User: What surface does this three-helix, 70-residue minibinder cover? Its target is a DRTGG domain-containing protein from a Spirochaetales bacterium, possibly just one domain of it.

Target: MKLETVLQKIPCSVLVKGKEFENLDLRSIVASDLMSDVLTAVDDRFLIVTSLNSEQVIRTADIVGSPAVLLVNGKHPQDGMIRLAEEFGITLLSTPLSTYKVCYLLGILLEGK

Starting binder: GPPPPPARRERLRRRIYRKMAERGPDYFLEHLLELAAELLAEFGDVSPEVRARFEAFFEVVFEFEEELSQ

The two are predicted to dock like this:
Amino acid sequence: MKLETVLQKIPCSVLVKGKEFENLDLRSIVASDLMSDVLTAVDDRFLIVTSLNSEQVIRTADIVGSPAVLLVNGKHPQDGMIRLAEEFGITLLSTPLSTYKVCYLLGILLEGK
Amino acid sequence: GPPPPPARRERLRRRIYRKMAERGPDYFLEHLLELAAELLAEFGDVSPEVRARFEAFFEVVFEFEEELSQ
Repeated sequence: MKLETVLQKIPCSVLVKGKEFENLDLRSIVASDLMSDVLTAVDDRFLIVTSLNSEQVIRTADIVGSPAVLLVNGKHPQDGMIRLAEEFGITLLSTPLSTYKVCYLLGILLEGK
Repeated sequence: GPPPPPARRERLRRRIYRKMAERGPDYFLEHLLELAAELLAEFGDVSPEVRARFEAFFEVVFEFEEELSQ
């Protein structure tokens, strides 16, 4: 699944363009507000979908090698989240859509691709 | 399907060591300890279920901290 396709199909704001933003392939998604689930996920190179809006999400993404984080439910990043995403080269996105709607749309994209 | 609990812990440990090899040993002090501290501060009185999930992460972080102290 190309990040470009995600941006075409889901109303997203791009808050940080990461290192791989222009040519980013995502193999799956991990949608959770529990960072232990993200830290131990089997998948590689997944999009993190979460309503948590703190630096801890970005630190988690870096540890697991996730290139991108999508904030749902119209969440705004807390202080330091944008700076750390820039430092680690991790793409940070936000959407007004609910977690359910995002997961539904991304599920269609992953199956269609 | 999901892996057994020991495999989850080992996967986290490998991810942490890989990242430290990539970024250097200061990564632990600058980010891993800070992440552990932030998680504890944000989730103070959490349910036993949530606490148990975070404990797997903290076990790896504290295990690694002990190795550095030797």

Expert: It covers a largely helical surface where the target's hydrophobic L34, L39, I63 and F88 lie among polar S36, T40 and Q56 and charged D37, D44, R59 and D62. All structures and outcomes here come from computed predictions of the interface, with no affinity measured. Each variant is compared with its parent, the best design up to that point.

User: What does R15W do in the first helix?

Expert: It is predicted to bind worse. Binder R15 hydrogen-bonds to the target backbone at L39, A41 and D43, forms a salt bridge with D44, and lies against I63 and V64. With tryptophan, the binder cannot be placed reliably. A bulky, neutral ring probably cannot reproduce arginine's spread of polar contacts.

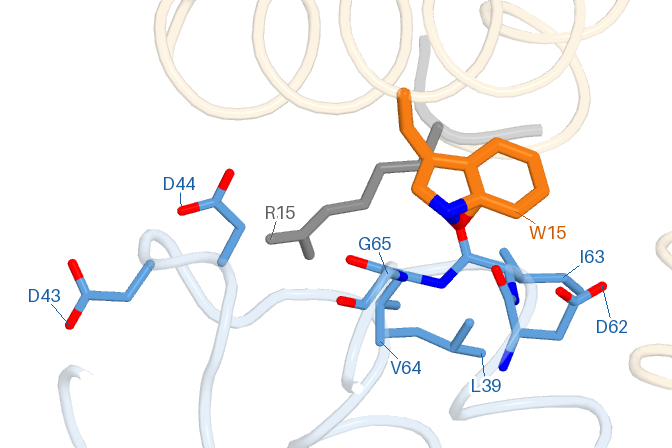
R15W near target L39, D43, D44 and I63, with the old side chain gray, the new one orange and target residues blue. Each close-up shows one of several predicted models, with close polar atoms joined by dashes; a bond that most other predictions lack is treated as absent in the text.

User: And Y27R, in the second helix?

Expert: Computed binding goes down. The tyrosine hydrogen-bonds to target D62 and rests against target I63 and F88, whereas arginine leaves the binding mode uncertain. This partly hydrophobic site seems to suit a ring with a polar tip.

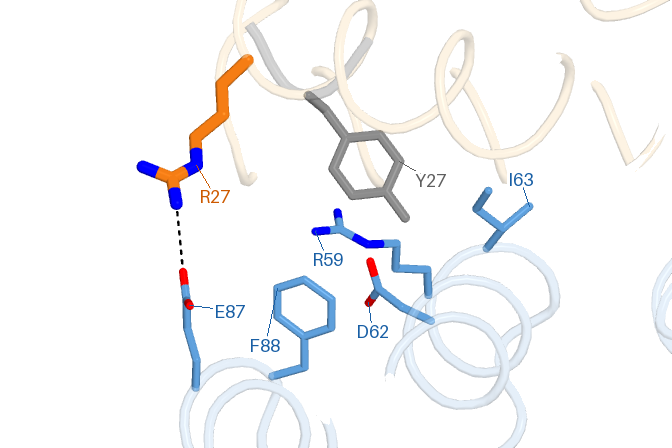
Y27R beside target R59, D62, I63 and F88.

User: What about I16Q, in the first helix?

Expert: It is predicted to be deleterious. The isoleucine only grazes target I63, yet the variant has no dependable placement. So small a contact hardly explains the result; a polar group here may disturb the binder's own packing.

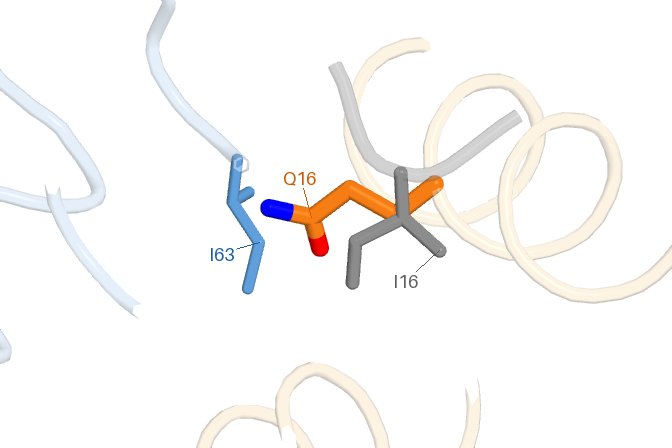
I16Q near target I63, with the variant laid onto the parent's pose.

User: How does R51Q fare in the third helix?

Expert: It is predicted to be neutral, and the parent stays. Neither side chain consistently reaches the target. Binder V50 loses its contact with target L34, at no evident cost.

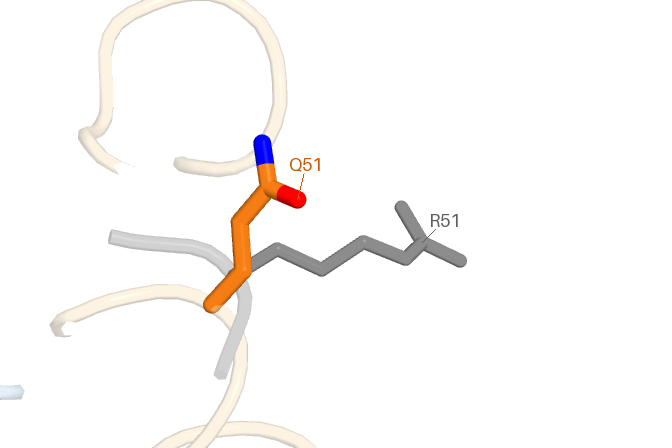
R51Q, with the parent laid onto the new pose and no target residue close enough to draw.

User: And R53T, on the same helix?

Expert: The variant is less likely to bind, by the model. The arginine meets target S36 and pairs with target D37; with threonine, no convincing complex emerges. Threonine may be too short to reach this surface, and its branching is also unfavorable in helices.

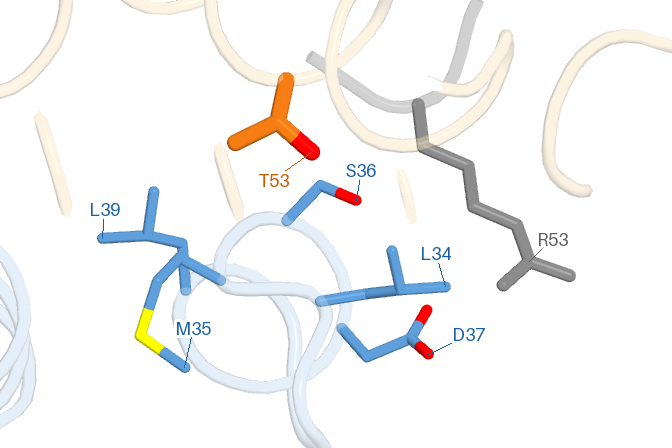
R53T laid onto the parent's pose, near target S36, D37 and L39.

User: What happens with D45R/F54I, in the second and third helices?

Expert: Computed binding goes up sharply, and this becomes the parent. Binder I54 settles against target S36, which phenylalanine only brushes. Binder R45 skims target L34, where aspartate has no lasting contact. The binder's L39 also gains target S36 and L39, and its E42 gains target L34, although its R11 loses backbone hydrogen bonds to target T40 and A41. The helices may sit more snugly around target S36, but neither substitution can be credited alone.

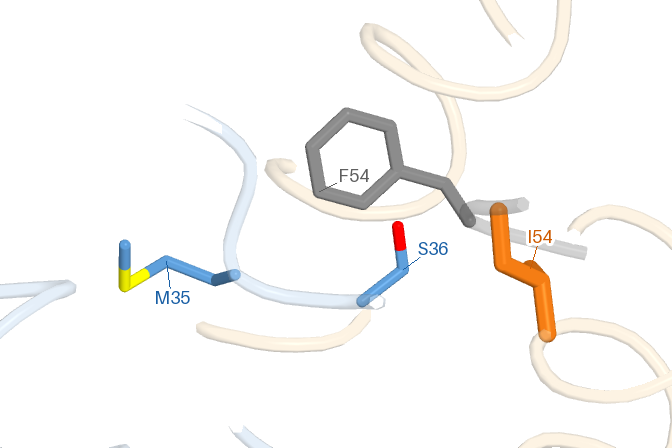
F54I beside target M35 and S36.

User: From that parent, what does H31D do in the second helix?

Expert: It is predicted to bind far worse. The histidine hydrogen-bonds to target R59 and nestles against target L84 and F88. Aspartate could in principle pair with that arginine, yet the binder's position becomes uncertain. A short, charged group probably fits poorly beside the hydrophobic residues.

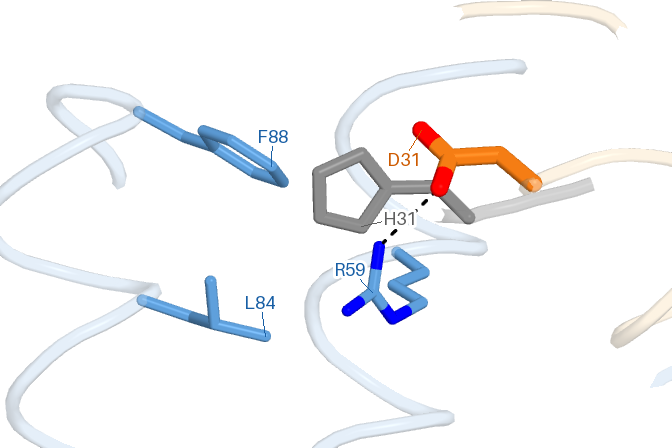
H31D among target R59, L84 and F88.

User: What about R18H/E42A, in the first and second helices?

Expert: The pair is predicted to be strongly deleterious, with no reliable bound arrangement. Binder R18 has no regular target partner. Binder E42, however, lies against target L34 and M35 and hydrogen-bonds to the backbone of M35 and S36 and to the S36 side chain. Alanine cannot make those bonds, a plausible cause, though R18H may contribute.

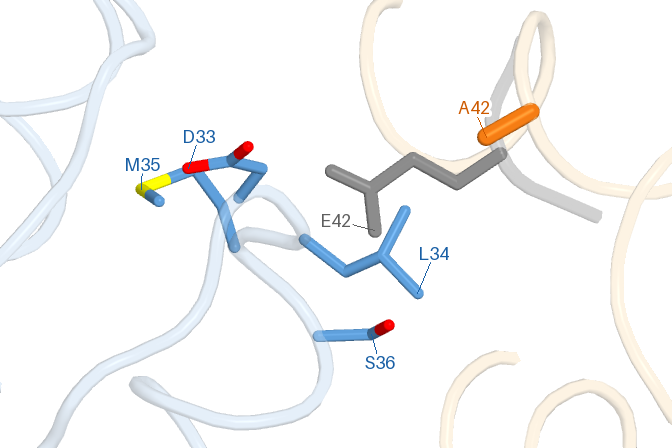
E42A laid onto the parent's pose, near target L34, M35 and S36.

User: How does Y27R fare on this parent?

Expert: Computed binding drops steeply. The tyrosine still bonds to target D62 and contacts target I63 and F88, and arginine again leaves the complex poorly defined. The gains elsewhere apparently cannot make up for the ring.

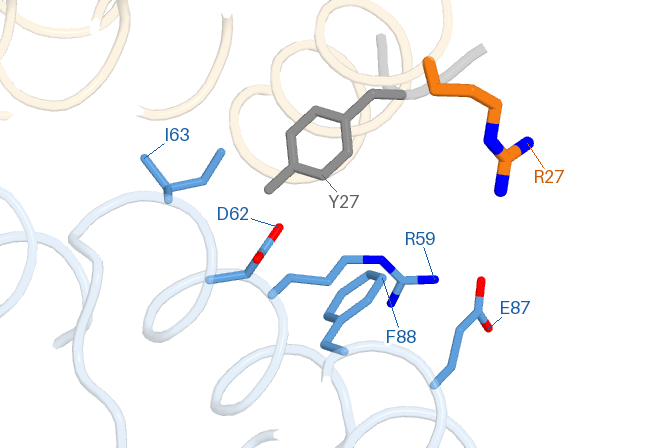
Y27R near target D62, I63, E87 and F88.

User: And R45Y, in the second helix?

Expert: It is predicted to bind worse. Arginine's glancing contact with target L34 disappears, and tyrosine finds no stable partner. The contacts explain little here, though positive charge might help near this acidic stretch of the target.

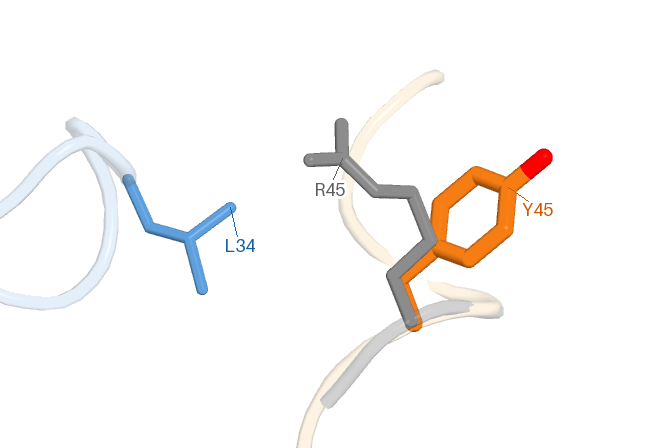
R45Y near target L34.

User: What does L32I/E42A do, with both in the second helix?

Expert: Computed binding goes down. Either side chain at binder position 32 touches target I63, but A42 loses the glutamate's hydrogen bonds, and binder L39 lets go of target M35, S36 and L39. A regained salt bridge from binder R53 to target D37 does not compensate. Both variants containing E42A suggest that the glutamate matters, although neither isolates it.

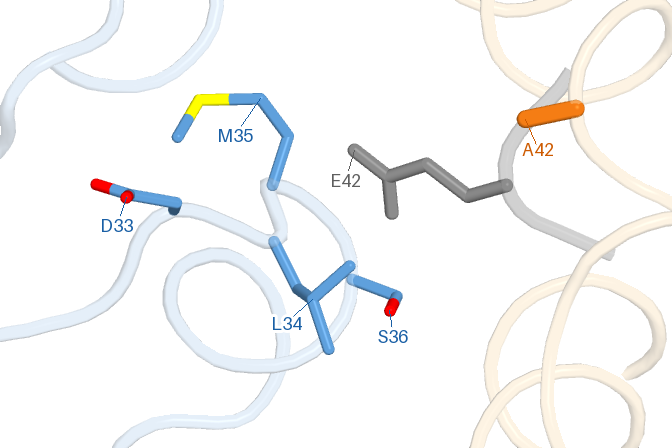
E42A beside target D33, L34, M35 and S36.

User: What about E38Q, on that helix too?

Expert: The variant is far more likely to bind, by the model, and becomes the parent. Glutamine keeps the glutamate's contact with target Q56 and adds target M35, while binder L35 gains target R59. The two side chains are similar in size, so the benefit may come from removing a charge that is costly to bury beside methionine.

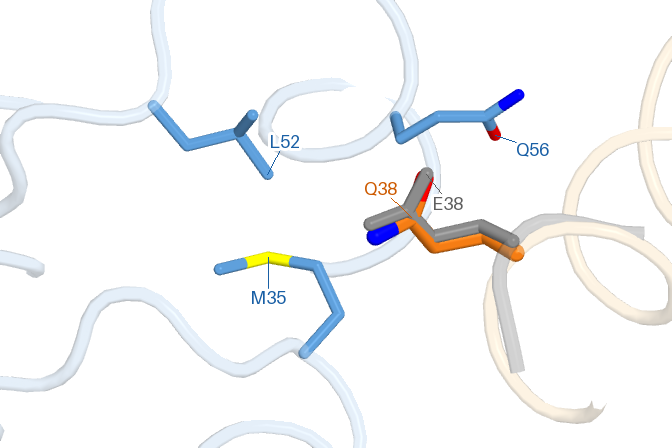
E38Q among target M35, L52 and Q56.

User: And P2K/I54H, in the opening loop and third helix?

Expert: It is predicted to bind much worse. Lysine loses proline's faint contact with target V42. Histidine trades isoleucine's packing against target S36 and T40 for a hydrogen bond to S36. Among other shifts, binder H31 and L35 lose contact with target L84 and R59, respectively. Nonpolar packing may be worth more than the new bond, but the two substitutions cannot be separated.

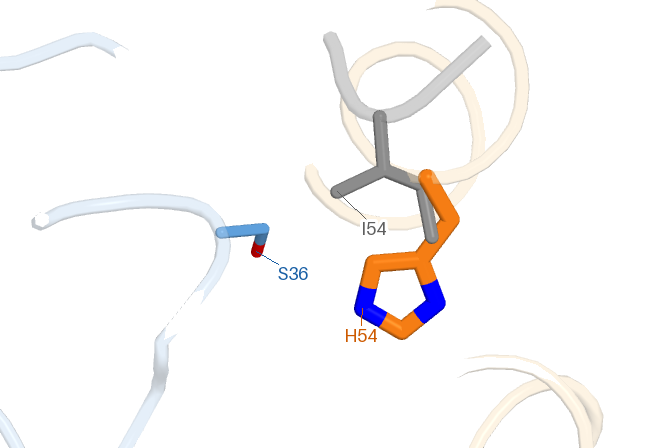
I54H beside target S36, with the parent laid onto the new pose.

User: How does V50T fare in the third helix?

Expert: It is predicted to be deleterious. Both side chains touch target S36, but binder R11 and R15 lose their salt bridges to target D44, and binder L35 loses target R59. Replacing a methyl with a hydroxyl may shift the binder's seating; the local contact alone gives no explanation.

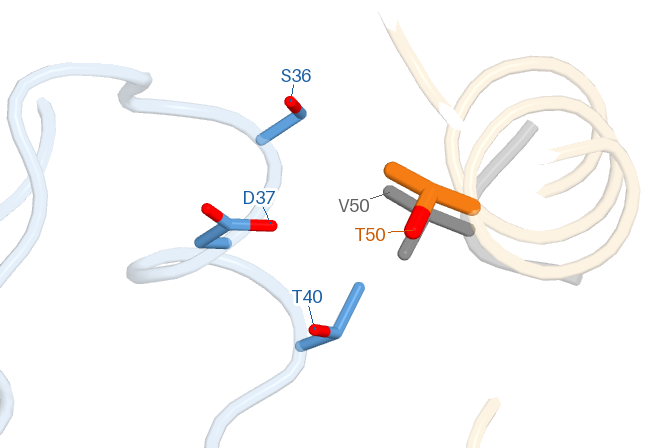
V50T near target S36, D37 and T40.

User: What happens with R53Y?

Expert: It is predicted to bind better and is carried forward. Here the arginine contacts target T40 without its original salt bridge, while tyrosine covers both target L39 and T40. Binder I16 and K19 gain target I63, and binder V50 gains target T40, although binder R11 and F57 lose target D44 and L39, respectively. Together with R53T, this suggests that reach and packing surface matter more here than charge.

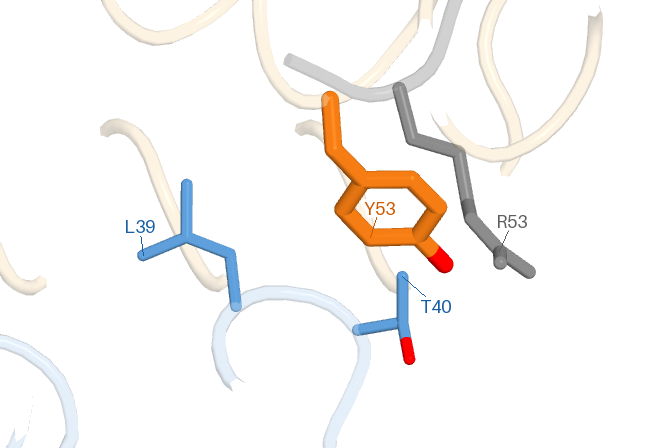
R53Y beside target L39 and T40.

User: With Y53 in place, what does Y27R do?

Expert: Computed binding goes down. The arginine merely brushes target E87, giving up tyrosine's hydrogen bond to target D62 and its contacts with target I63 and F88. Binder H31 also loses target L84. The same direction on three parents supports a preference for tyrosine over arginine.

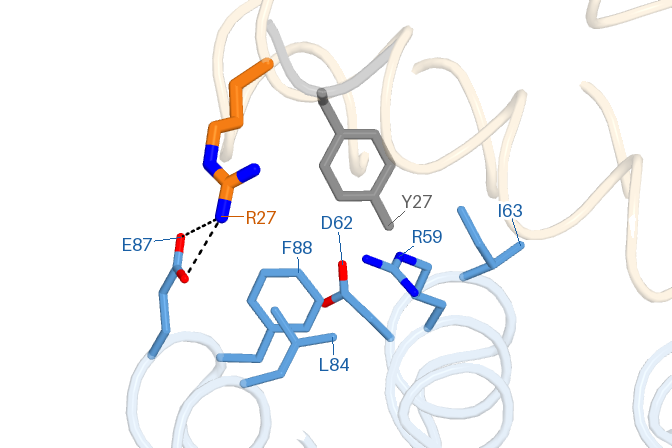
Y27R among target D62, I63, L84, E87 and F88.

User: What about R8F, in the first helix?

Expert: Computed binding is about unchanged, so the parent stays. Arginine contacts target V42, whereas phenylalanine contacts target L39. Binder R23 switches its salt bridge from target D62 to E87, and binder I16 and K19 lose target I63. These exchanges appear to balance out.

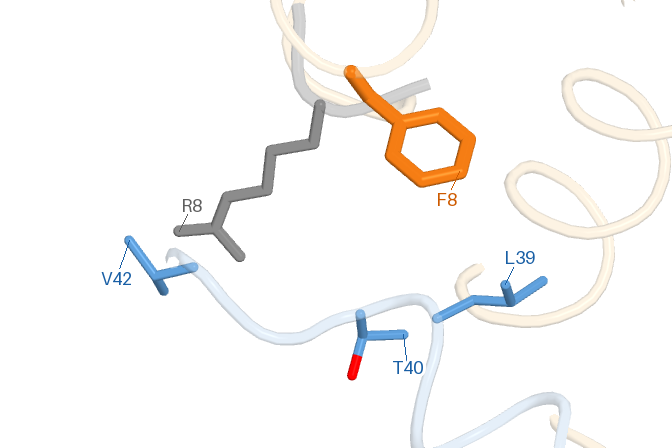
R8F near target L39, T40 and V42.

User: And R8F/V50T together?

Expert: The pair is predicted to be neutral and is not kept. Binder position 8 exchanges target V42 for a light touch on target L39, while position 50 keeps target S36 but loses T40. The earlier cost of V50T does not show, which could reflect either F8 or the parent's Y53.

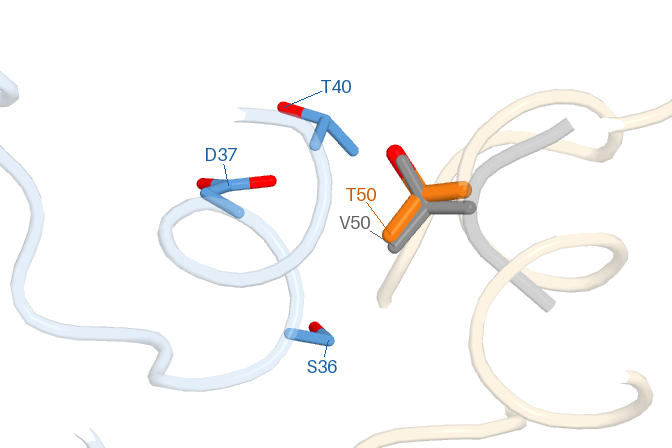
V50T beside target S36, D37 and T40.

User: How does A37E fare in the second helix?

Expert: It is about as likely to bind as the parent, by the model, and is not adopted. Neither side chain engages the target, so the added charge probably faces solvent. Binder R11 loses a hydrogen bond to the backbone of target V42 without apparent penalty.

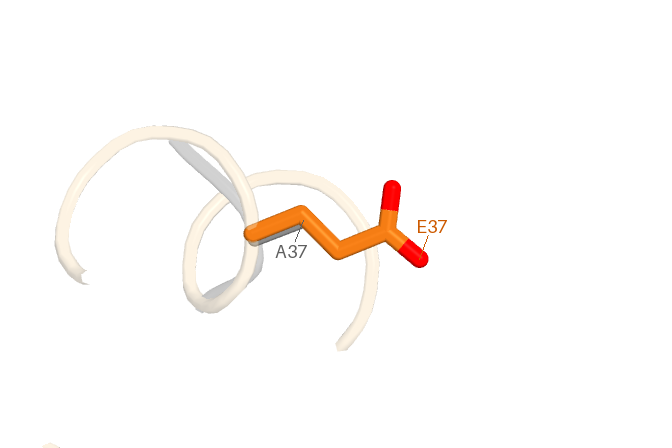
A37E, with no target residue close enough to draw.

User: Which design comes out best, and what does this target want?

Expert: The best carries E38Q/D45R/R53Y/F54I and is predicted to bind far better than the start, with a confidently modelled interface.

Final binder: GPPPPPARRERLRRRIYRKMAERGPDYFLEHLLELAAQLLAEFGRVSPEVRAYIEAFFEVVFEFEEELSQ

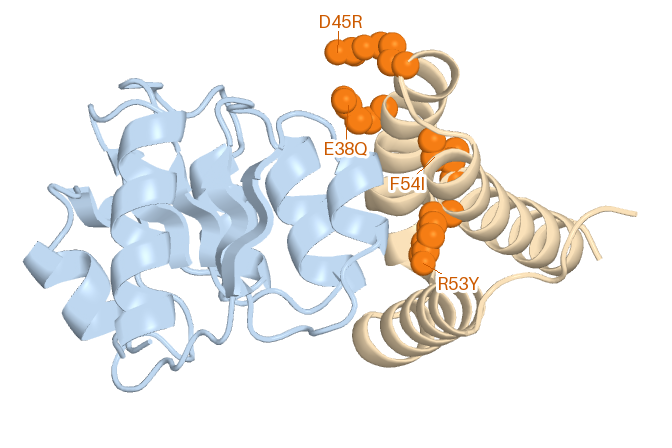
The whole final complex, with the target pale blue, the binder pale orange and the side chains that differ from the start as orange spheres.

The predictions favor rings at binder positions 27 and 31, where tyrosine and histidine hydrogen-bond to target D62 and R59 while covering target I63, L84 and F88. On the first helix, they favor keeping R15, which bonds to the target backbone, and hydrophobic I16 beside target I63. Binder K19 and R23 pair with target D62, though neither is varied.

Around target M35 and S36, the predictions favor neutral Q38 on the binder and, judging from paired substitutions, a hydrogen-bonding E42 and a nonpolar I54. The binder's Y53 suits target L39 and T40, valine is the safer choice at position 50, and arginine is preferred to tyrosine at 45. Binder positions 8, 37 and 51 tolerate the substitutions tried.

The predictions argue against tryptophan at binder position 15, glutamine at 16, arginine at 27, aspartate at 31 and threonine at 53, and less certainly against alanine at 42 and histidine at 54. Overall, they favor covering the target's hydrophobic patches with uncharged side chains while preserving the hydrogen bonds along their edges.